Client: The target is a rhodanese domain-containing protein from Lactobacillus.

Target sequence: MHKISTKTLKKILLDNPNIHLIDVRTPIEFAFGHVPESINFPVEEINQFNFPKDDKYYFICHAGSRAKHACNQLQKRGYTNITHVTDGFSSWNGEVESGF

Starting nanobody, numbered sequentially along the chain: QVQLQESGGGLVQAGGSLRLSCKASGITFSDFDFTWYRQAPGKERELVALIYTDSGTNTVDSVKGRFTISRDNVQNTVYLEMNNLKPEDTAVYYCNAVNIWSTENYWGQGTQVTVSS

Predicted complex (target, then binder):
């Protein structure tokens, strides 16, 4: 499992805006603001995550703990290219999109 | 048993202020985000403000700068400070608690806020 900060994530997004960024926060947290192009997949549902295993995924939550849990669960299920965004959306200072 | 009890609503003149409270019991307060919603007559319920487990906050644009959400983790209480109230703020205000791990959620009964012109 790889680890990055939101500062590094922002740089990655500037270079490659089409990365698979998975936001494991609650739908309400996501609706109030999220990183543009991120996909909401709440941590409670992580056992239903069935995206292709050989793709690269980045996981973010509010402060890092839920994303860490999601990454650990997926690593046990054979996902090999996963990255934990360790400081979470609470530290995000880039562009924000809301769902309302 | 989980209980959310809202209070602090009432009748107020335009330009006035109210402070809503939501007292929570029967939960591990630190595992929950809290949200205030409101529902005006004939309208759908709408989001107002969110407070995270770490006390970070978000508010919708229509109330930004006028409403402030806060939480007291010792008293297990969430507040909505409402200033410069307008007639369009008239609604029943609901407290909602959401467990950030399970997404299980709970609702209070609501408290009426009426803003006269």
């Amino acid at each position: 499992m790889h680890k990055i900060s939101t500062k590094t994530l922002k740089k990655i997004l500037l270079d490659n805006p089409n990365i698979h960024l998975i936001d494991v926060r609650t739908p309400i947290e996501f609706a109030f603001g999220h990183v543009p192009e991120s996909i909401n997949f709440p941590v409670e549902e992580i056992n239903q995550f069935n995206f292709p295993k050989d793709d690269k995924y980045y996981f973010i939550c509010h402060a890092g703990s839920r994303a860490k849990h999601a990454c650990n669960q997926l690593q046990k299920r054979g996902y090999t290219n996963i990255t934990h965004v360790t400081d979470g959306f609470s530290s995000w200072n880039g562009e924000v999109e809301s769902g309302f | 048993q989980v209980q959310l009890q809202e209070s602090g609503g009432g009748l107020v003149q335009a330009g006035g202020s109210l402070r809503l409270s939501c007292k929570a019991s029967g939960i591990t307060f630190s595992d929950f985000d809290f949200t205030w919603y409101r529902q005006a007559p004939g309208k759908e319920r709408e989001l107002v403000a969110l407070i995270y487990t770490d006390s970070g906050t978000n508010t919708v644009d229509s109330v930004k700068g006028r409403f402030t959400i806060s939480r007291d983790n010792v008293q297990n209480t969430v507040y909505l400070e409402m200033n410069n109230l307008k007639p369009e703020d008239t609604a029943v205000y609901y407290c909602n608690a959401v467990n950030i791990w399970s997404t299980e959620n709970y609702w209070g009964q609501g408290t009426q806020v009426t803003v006269s012109s």

Consultant: The structures and all effects on binding come from computation, not from experimental measurement.

Client: What does N58L, in the nanobody's CDR2, do?

Consultant: It is expected to hurt badly. N58 rests against target F32, whereas with leucine no reliable binding pose emerges. Leucine normally suits an aromatic neighbor, so this position may need polarity or a different shape.

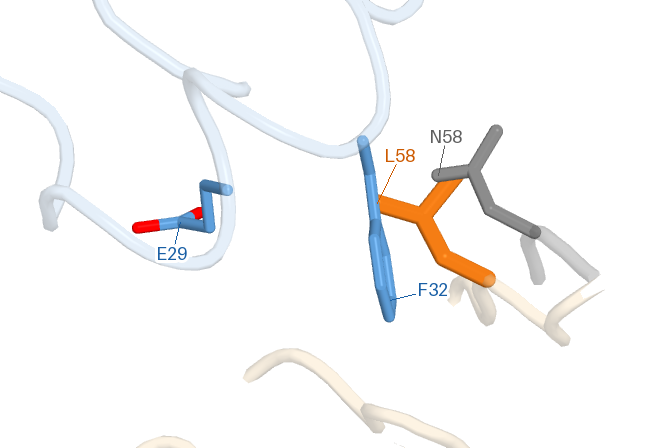
N58L near target E29 and F32, with the old side chain gray, the new one orange and target residues blue. Dashes in these pictures mark polar contacts in a single prediction; only those that persist from model to model count as bonds in the text.

Client: And W101Q, in CDR3?

Consultant: Expect it to hurt greatly. W101 lies against target S65, R66 and H69, and the glutamine variant cannot be placed with confidence. A broad ring probably covers arginine and histidine as a slender amide cannot.

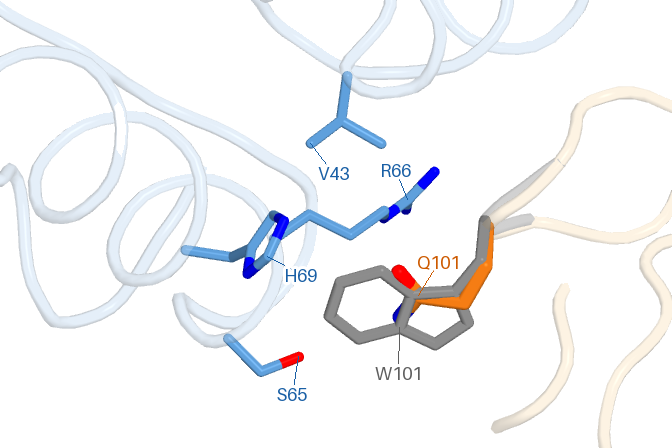
W101Q with target V43, S65, R66 and H69.

Client: What about its neighbor, S102R?

Consultant: The prediction is essentially unchanged. Like serine, arginine only grazes target E44, so the opposite charges form no evident salt bridge. Nanobody I100 also loses its backbone hydrogen bond to target R66. The starting design remains the reference.

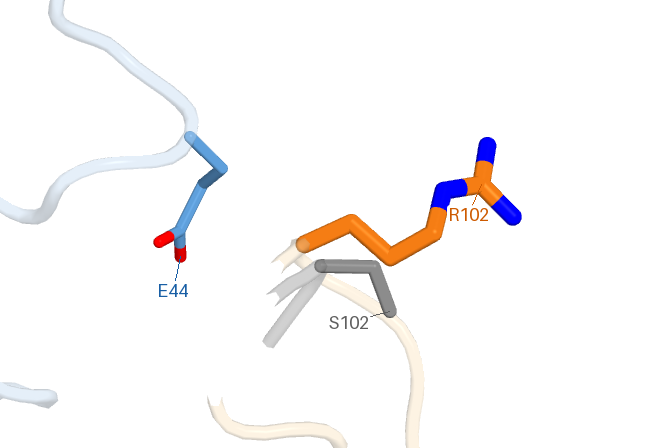
S102R beside target E44.

Client: How does D33Y, in CDR1, fare?

Consultant: It is expected to hurt considerably. D33 presses against target E29, pairing two negative charges. Tyrosine removes that repulsion, keeps the contact, and adds packing and a hydrogen bond with target T26, while nanobody T103 settles against target E44. These apparent gains leave the result unexplained.

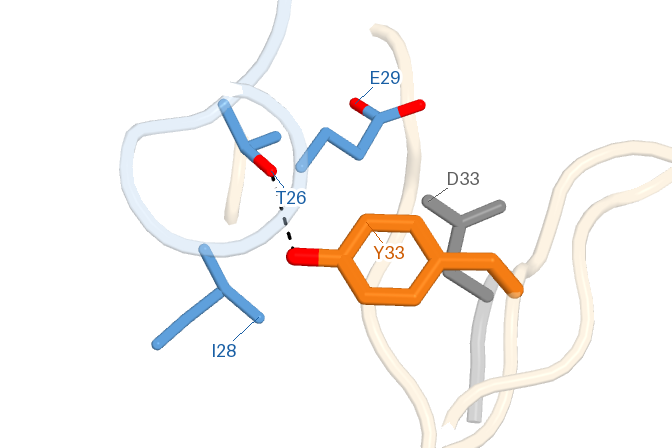
D33Y with target T26, I28 and E29.

Client: And T59I, in CDR2?

Consultant: It should make no real difference. T59 just brushes target F32, and isoleucine makes no lasting contact, so the extra hydrophobic surface seems to go unused.

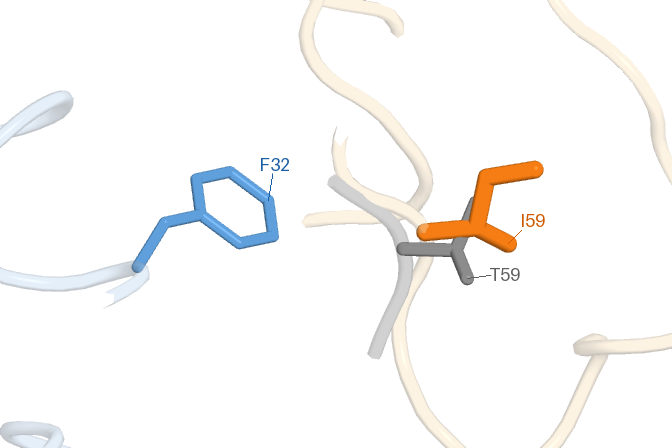
T59I near target F32.

Client: What happens with L50W, also in CDR2?

Consultant: This is expected to hurt severely. L50 nestles against target E29 and F32, but tryptophan yields no convincing complex. Its double ring is probably too bulky for the space.

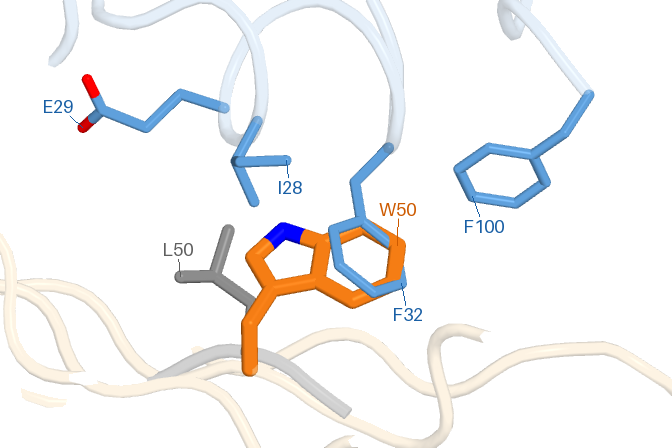
L50W laid onto the reference's pose, with target I28, E29, F32 and F100.

Client: How about I100D, in CDR3?

Consultant: The predictions have it hurting a great deal. I100 leans on target R66 and hydrogen-bonds to it through the backbone. Aspartate might attract arginine, yet the pose becomes uncertain, suggesting that nonpolar packing matters more here than opposite charge.

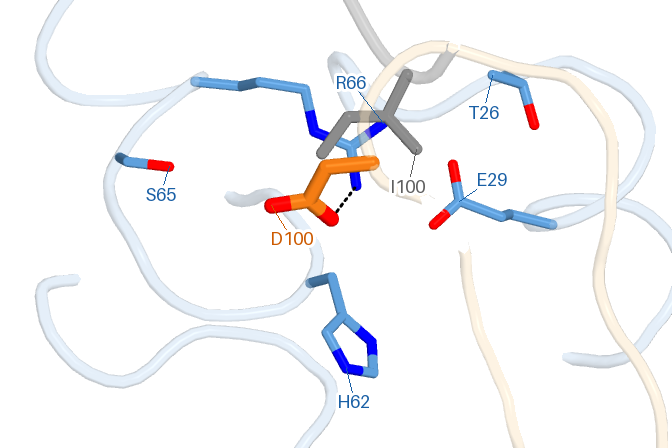
I100D with target T26, E29, H62, S65 and R66.

Client: What of L50P together with N99S, in CDR3?

Consultant: The pair is expected to hurt heavily. L50 meets target E29 and F32, and N99 skims target T26; with both replaced, no dependable pose appears. Proline could distort the strand carrying position 50, but the two effects cannot be separated.

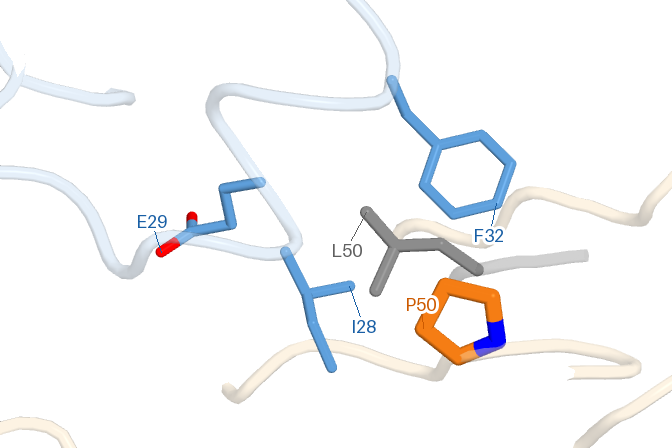
L50P, from the design that also carries N99S, with target I28, E29 and F32.

Client: What does N58I give?

Consultant: It is expected to hurt sharply. Asparagine's contact with target F32 gives way to an unresolved pose, as with leucine. Both results suggest that branched hydrophobic side chains fit this spot poorly.

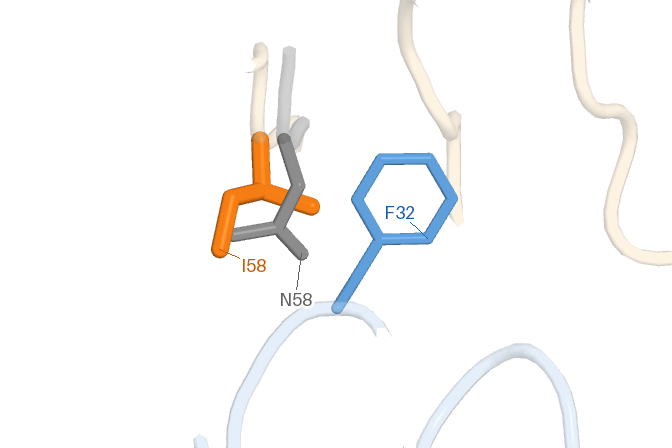
N58I beside target F32.

Client: And I100H?

Consultant: Expect this to hurt a lot. Isoleucine's packing and backbone bond with target R66 are replaced by no trustworthy arrangement. Histidine and aspartate are both more polar and differently shaped, so a branched aliphatic group may be what holds the loop there.

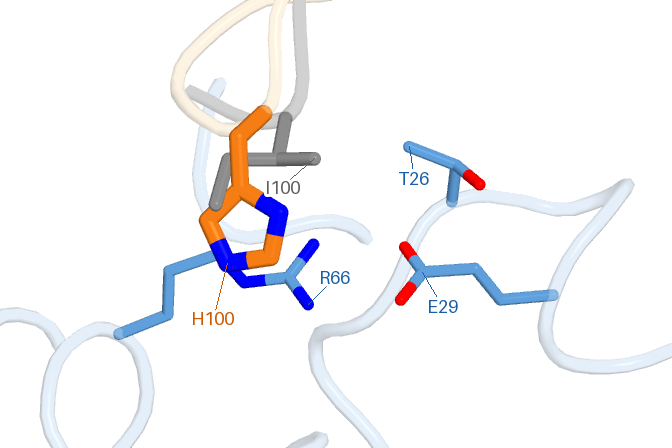
I100H with target T26, E29 and R66.

Client: How do D33T and S102N do together?

Consultant: They are expected to hurt, though more moderately. T33 keeps the contact with target E29 without the like charge, and N102 grazes target E44 as serine does. The contacts reveal no cause, and neither edit can be singled out.

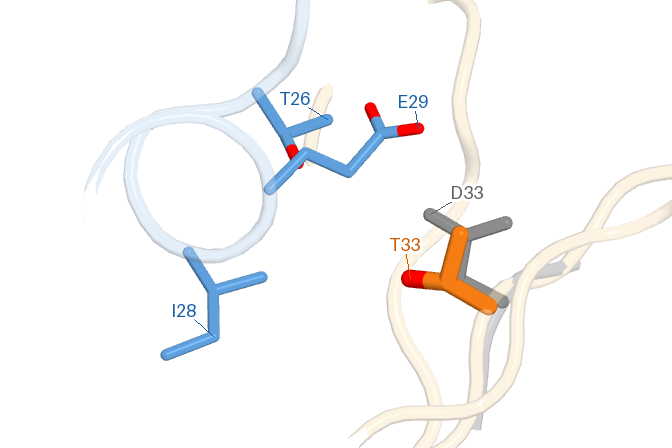
D33T, from the design that also carries S102N, with target T26, I28 and E29.

Client: What about W101L?

Consultant: It is expected to hurt markedly. Tryptophan spans target S65, R66 and H69, while leucine, like glutamine, leaves the complex poorly defined. Hydrophobicity alone seems insufficient; the ring's size and flatness probably count.

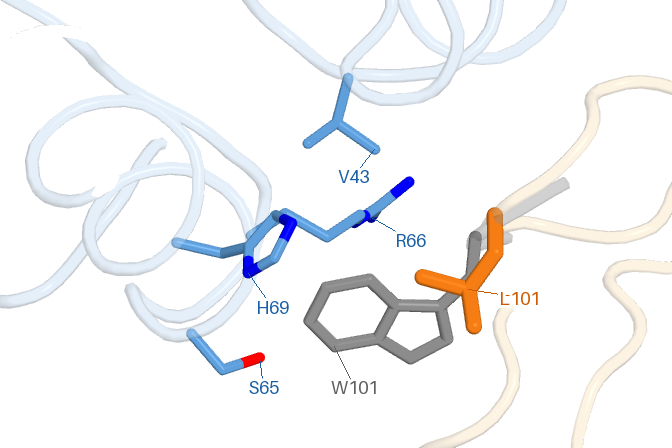
W101L with target V43, S65, R66 and H69.

Client: And D33T combined with L50I?

Consultant: This combination is expected to help, and it becomes the reference. T33 meets target E29 without repulsion, while I50 keeps leucine's contacts with target E29 and F32 and also reaches I28. Nanobody T35 now touches target F32 and N58 hydrogen-bonds to its backbone, though nanobody V60 loses contact with it. Charge relief and a closer fit may both contribute, but neither edit appears alone, and D33T is predicted to hurt when paired with S102N.

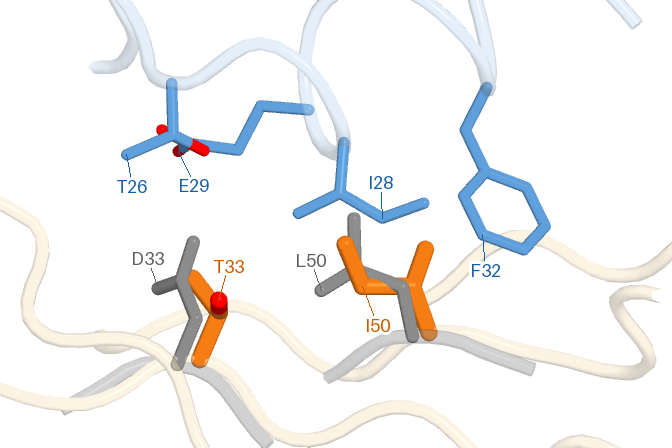
L50I and D33T with target T26, I28, E29 and F32.

Client: On that reference, what do T33K and the CDR2 edit Y52W do?

Consultant: Together they are expected to hurt badly. T33 touches target E29, and Y52 lies against target E29 and H62; the variant finds no credible pose. Lysine offers a complementary charge, but either larger side chain could crowd the site.

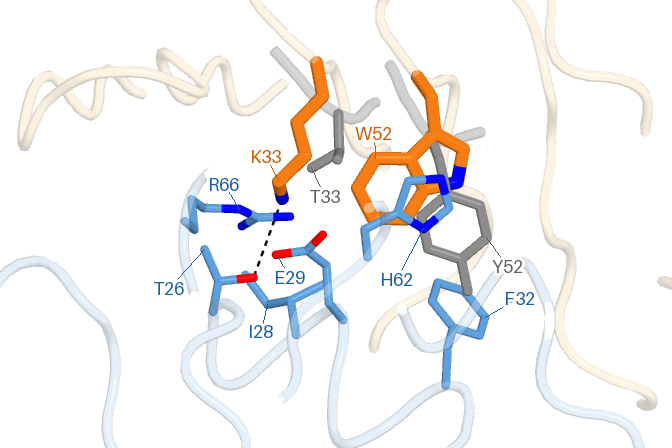
Y52W and T33K with target T26, I28, E29, F32, H62 and R66.

Client: How does N58S fare?

Consultant: It is expected to help, so it joins D33T and L50I in the reference. Serine stays against target F32, although asparagine's hydrogen bond to that residue's backbone is gone. Given the leucine and isoleucine results on the starting design, a small polar side chain probably fits best.

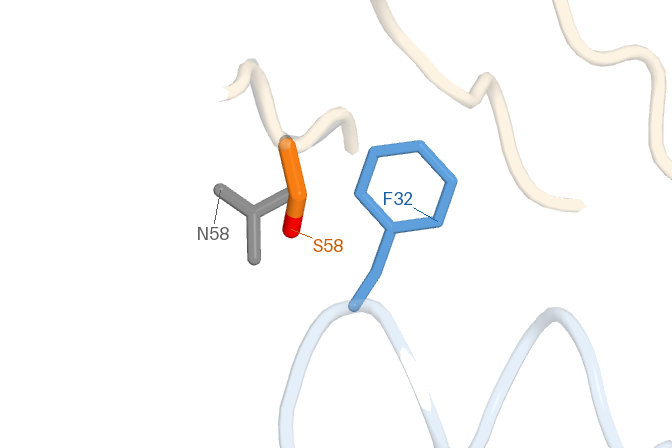
N58S beside target F32.

Client: And N105D, in CDR3?

Consultant: Expect it to help; it too enters the reference. Neither asparagine nor aspartate makes steady contact with the target, so the contacts do not explain the gain. An effect on loop shape or overall charge is only a guess.

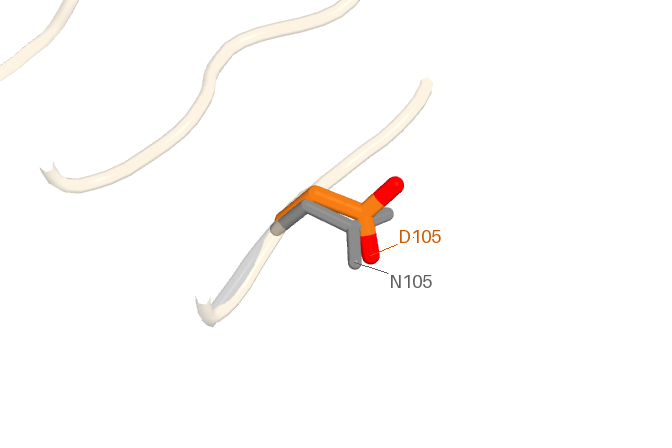
N105D, with no target residue close enough to be drawn.

Client: Which design is best overall?

Consultant: The one carrying D33T, L50I, N58S and N105D. Its interface is modelled with confidence, and it is predicted to bind far better than the start.

Final sequence: QVQLQESGGGLVQAGGSLRLSCKASGITFSDFTFTWYRQAPGKERELVAIIYTDSGTSTVDSVKGRFTISRDNVQNTVYLEMNNLKPEDTAVYYCNAVNIWSTEDYWGQGTQVTVSS

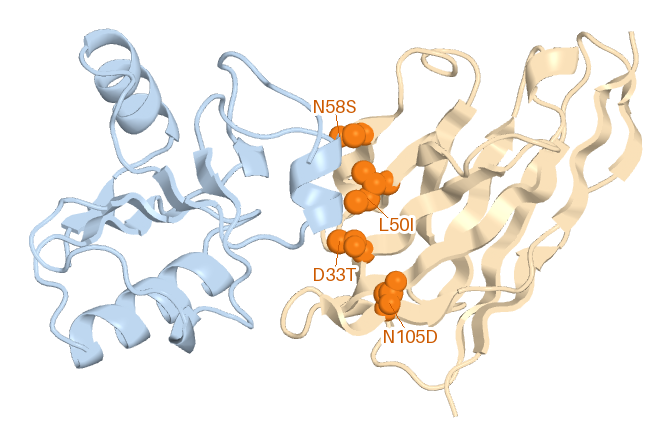
The whole final complex, with the target pale blue, the nanobody pale orange and the side chains that differ from the start as orange spheres.

Client: So what does this target want from a binder?

Consultant: The predictions favor a close fit around target I28, E29 and F32, supplied by nanobody T35, L47 and I50, with neutral T33 against E29 and small, polar S58 against F32. Nanobody Y52 lies against target E29 and H62, and D54 hydrogen-bonds to H62.

In CDR3, they favor aliphatic I100 against target R66 and the large aromatic W101 across target V43, S65, R66 and H69. Nanobody V98 covers target T26 and I28, and T103 hydrogen-bonds to target E44. Aspartate is preferred at nanobody position 105, for unclear reasons.

They argue against tyrosine at nanobody position 33, tryptophan at 50, branched hydrophobics at 58, aspartate or histidine at 100, and smaller replacements for W101. The pairs L50P with N99S, T33K with Y52W, and D33T with S102N are also disfavored. None of the edits offering an opposite charge to target E29, E44 or R66 brings a predicted gain, so fit appears to be the better guide.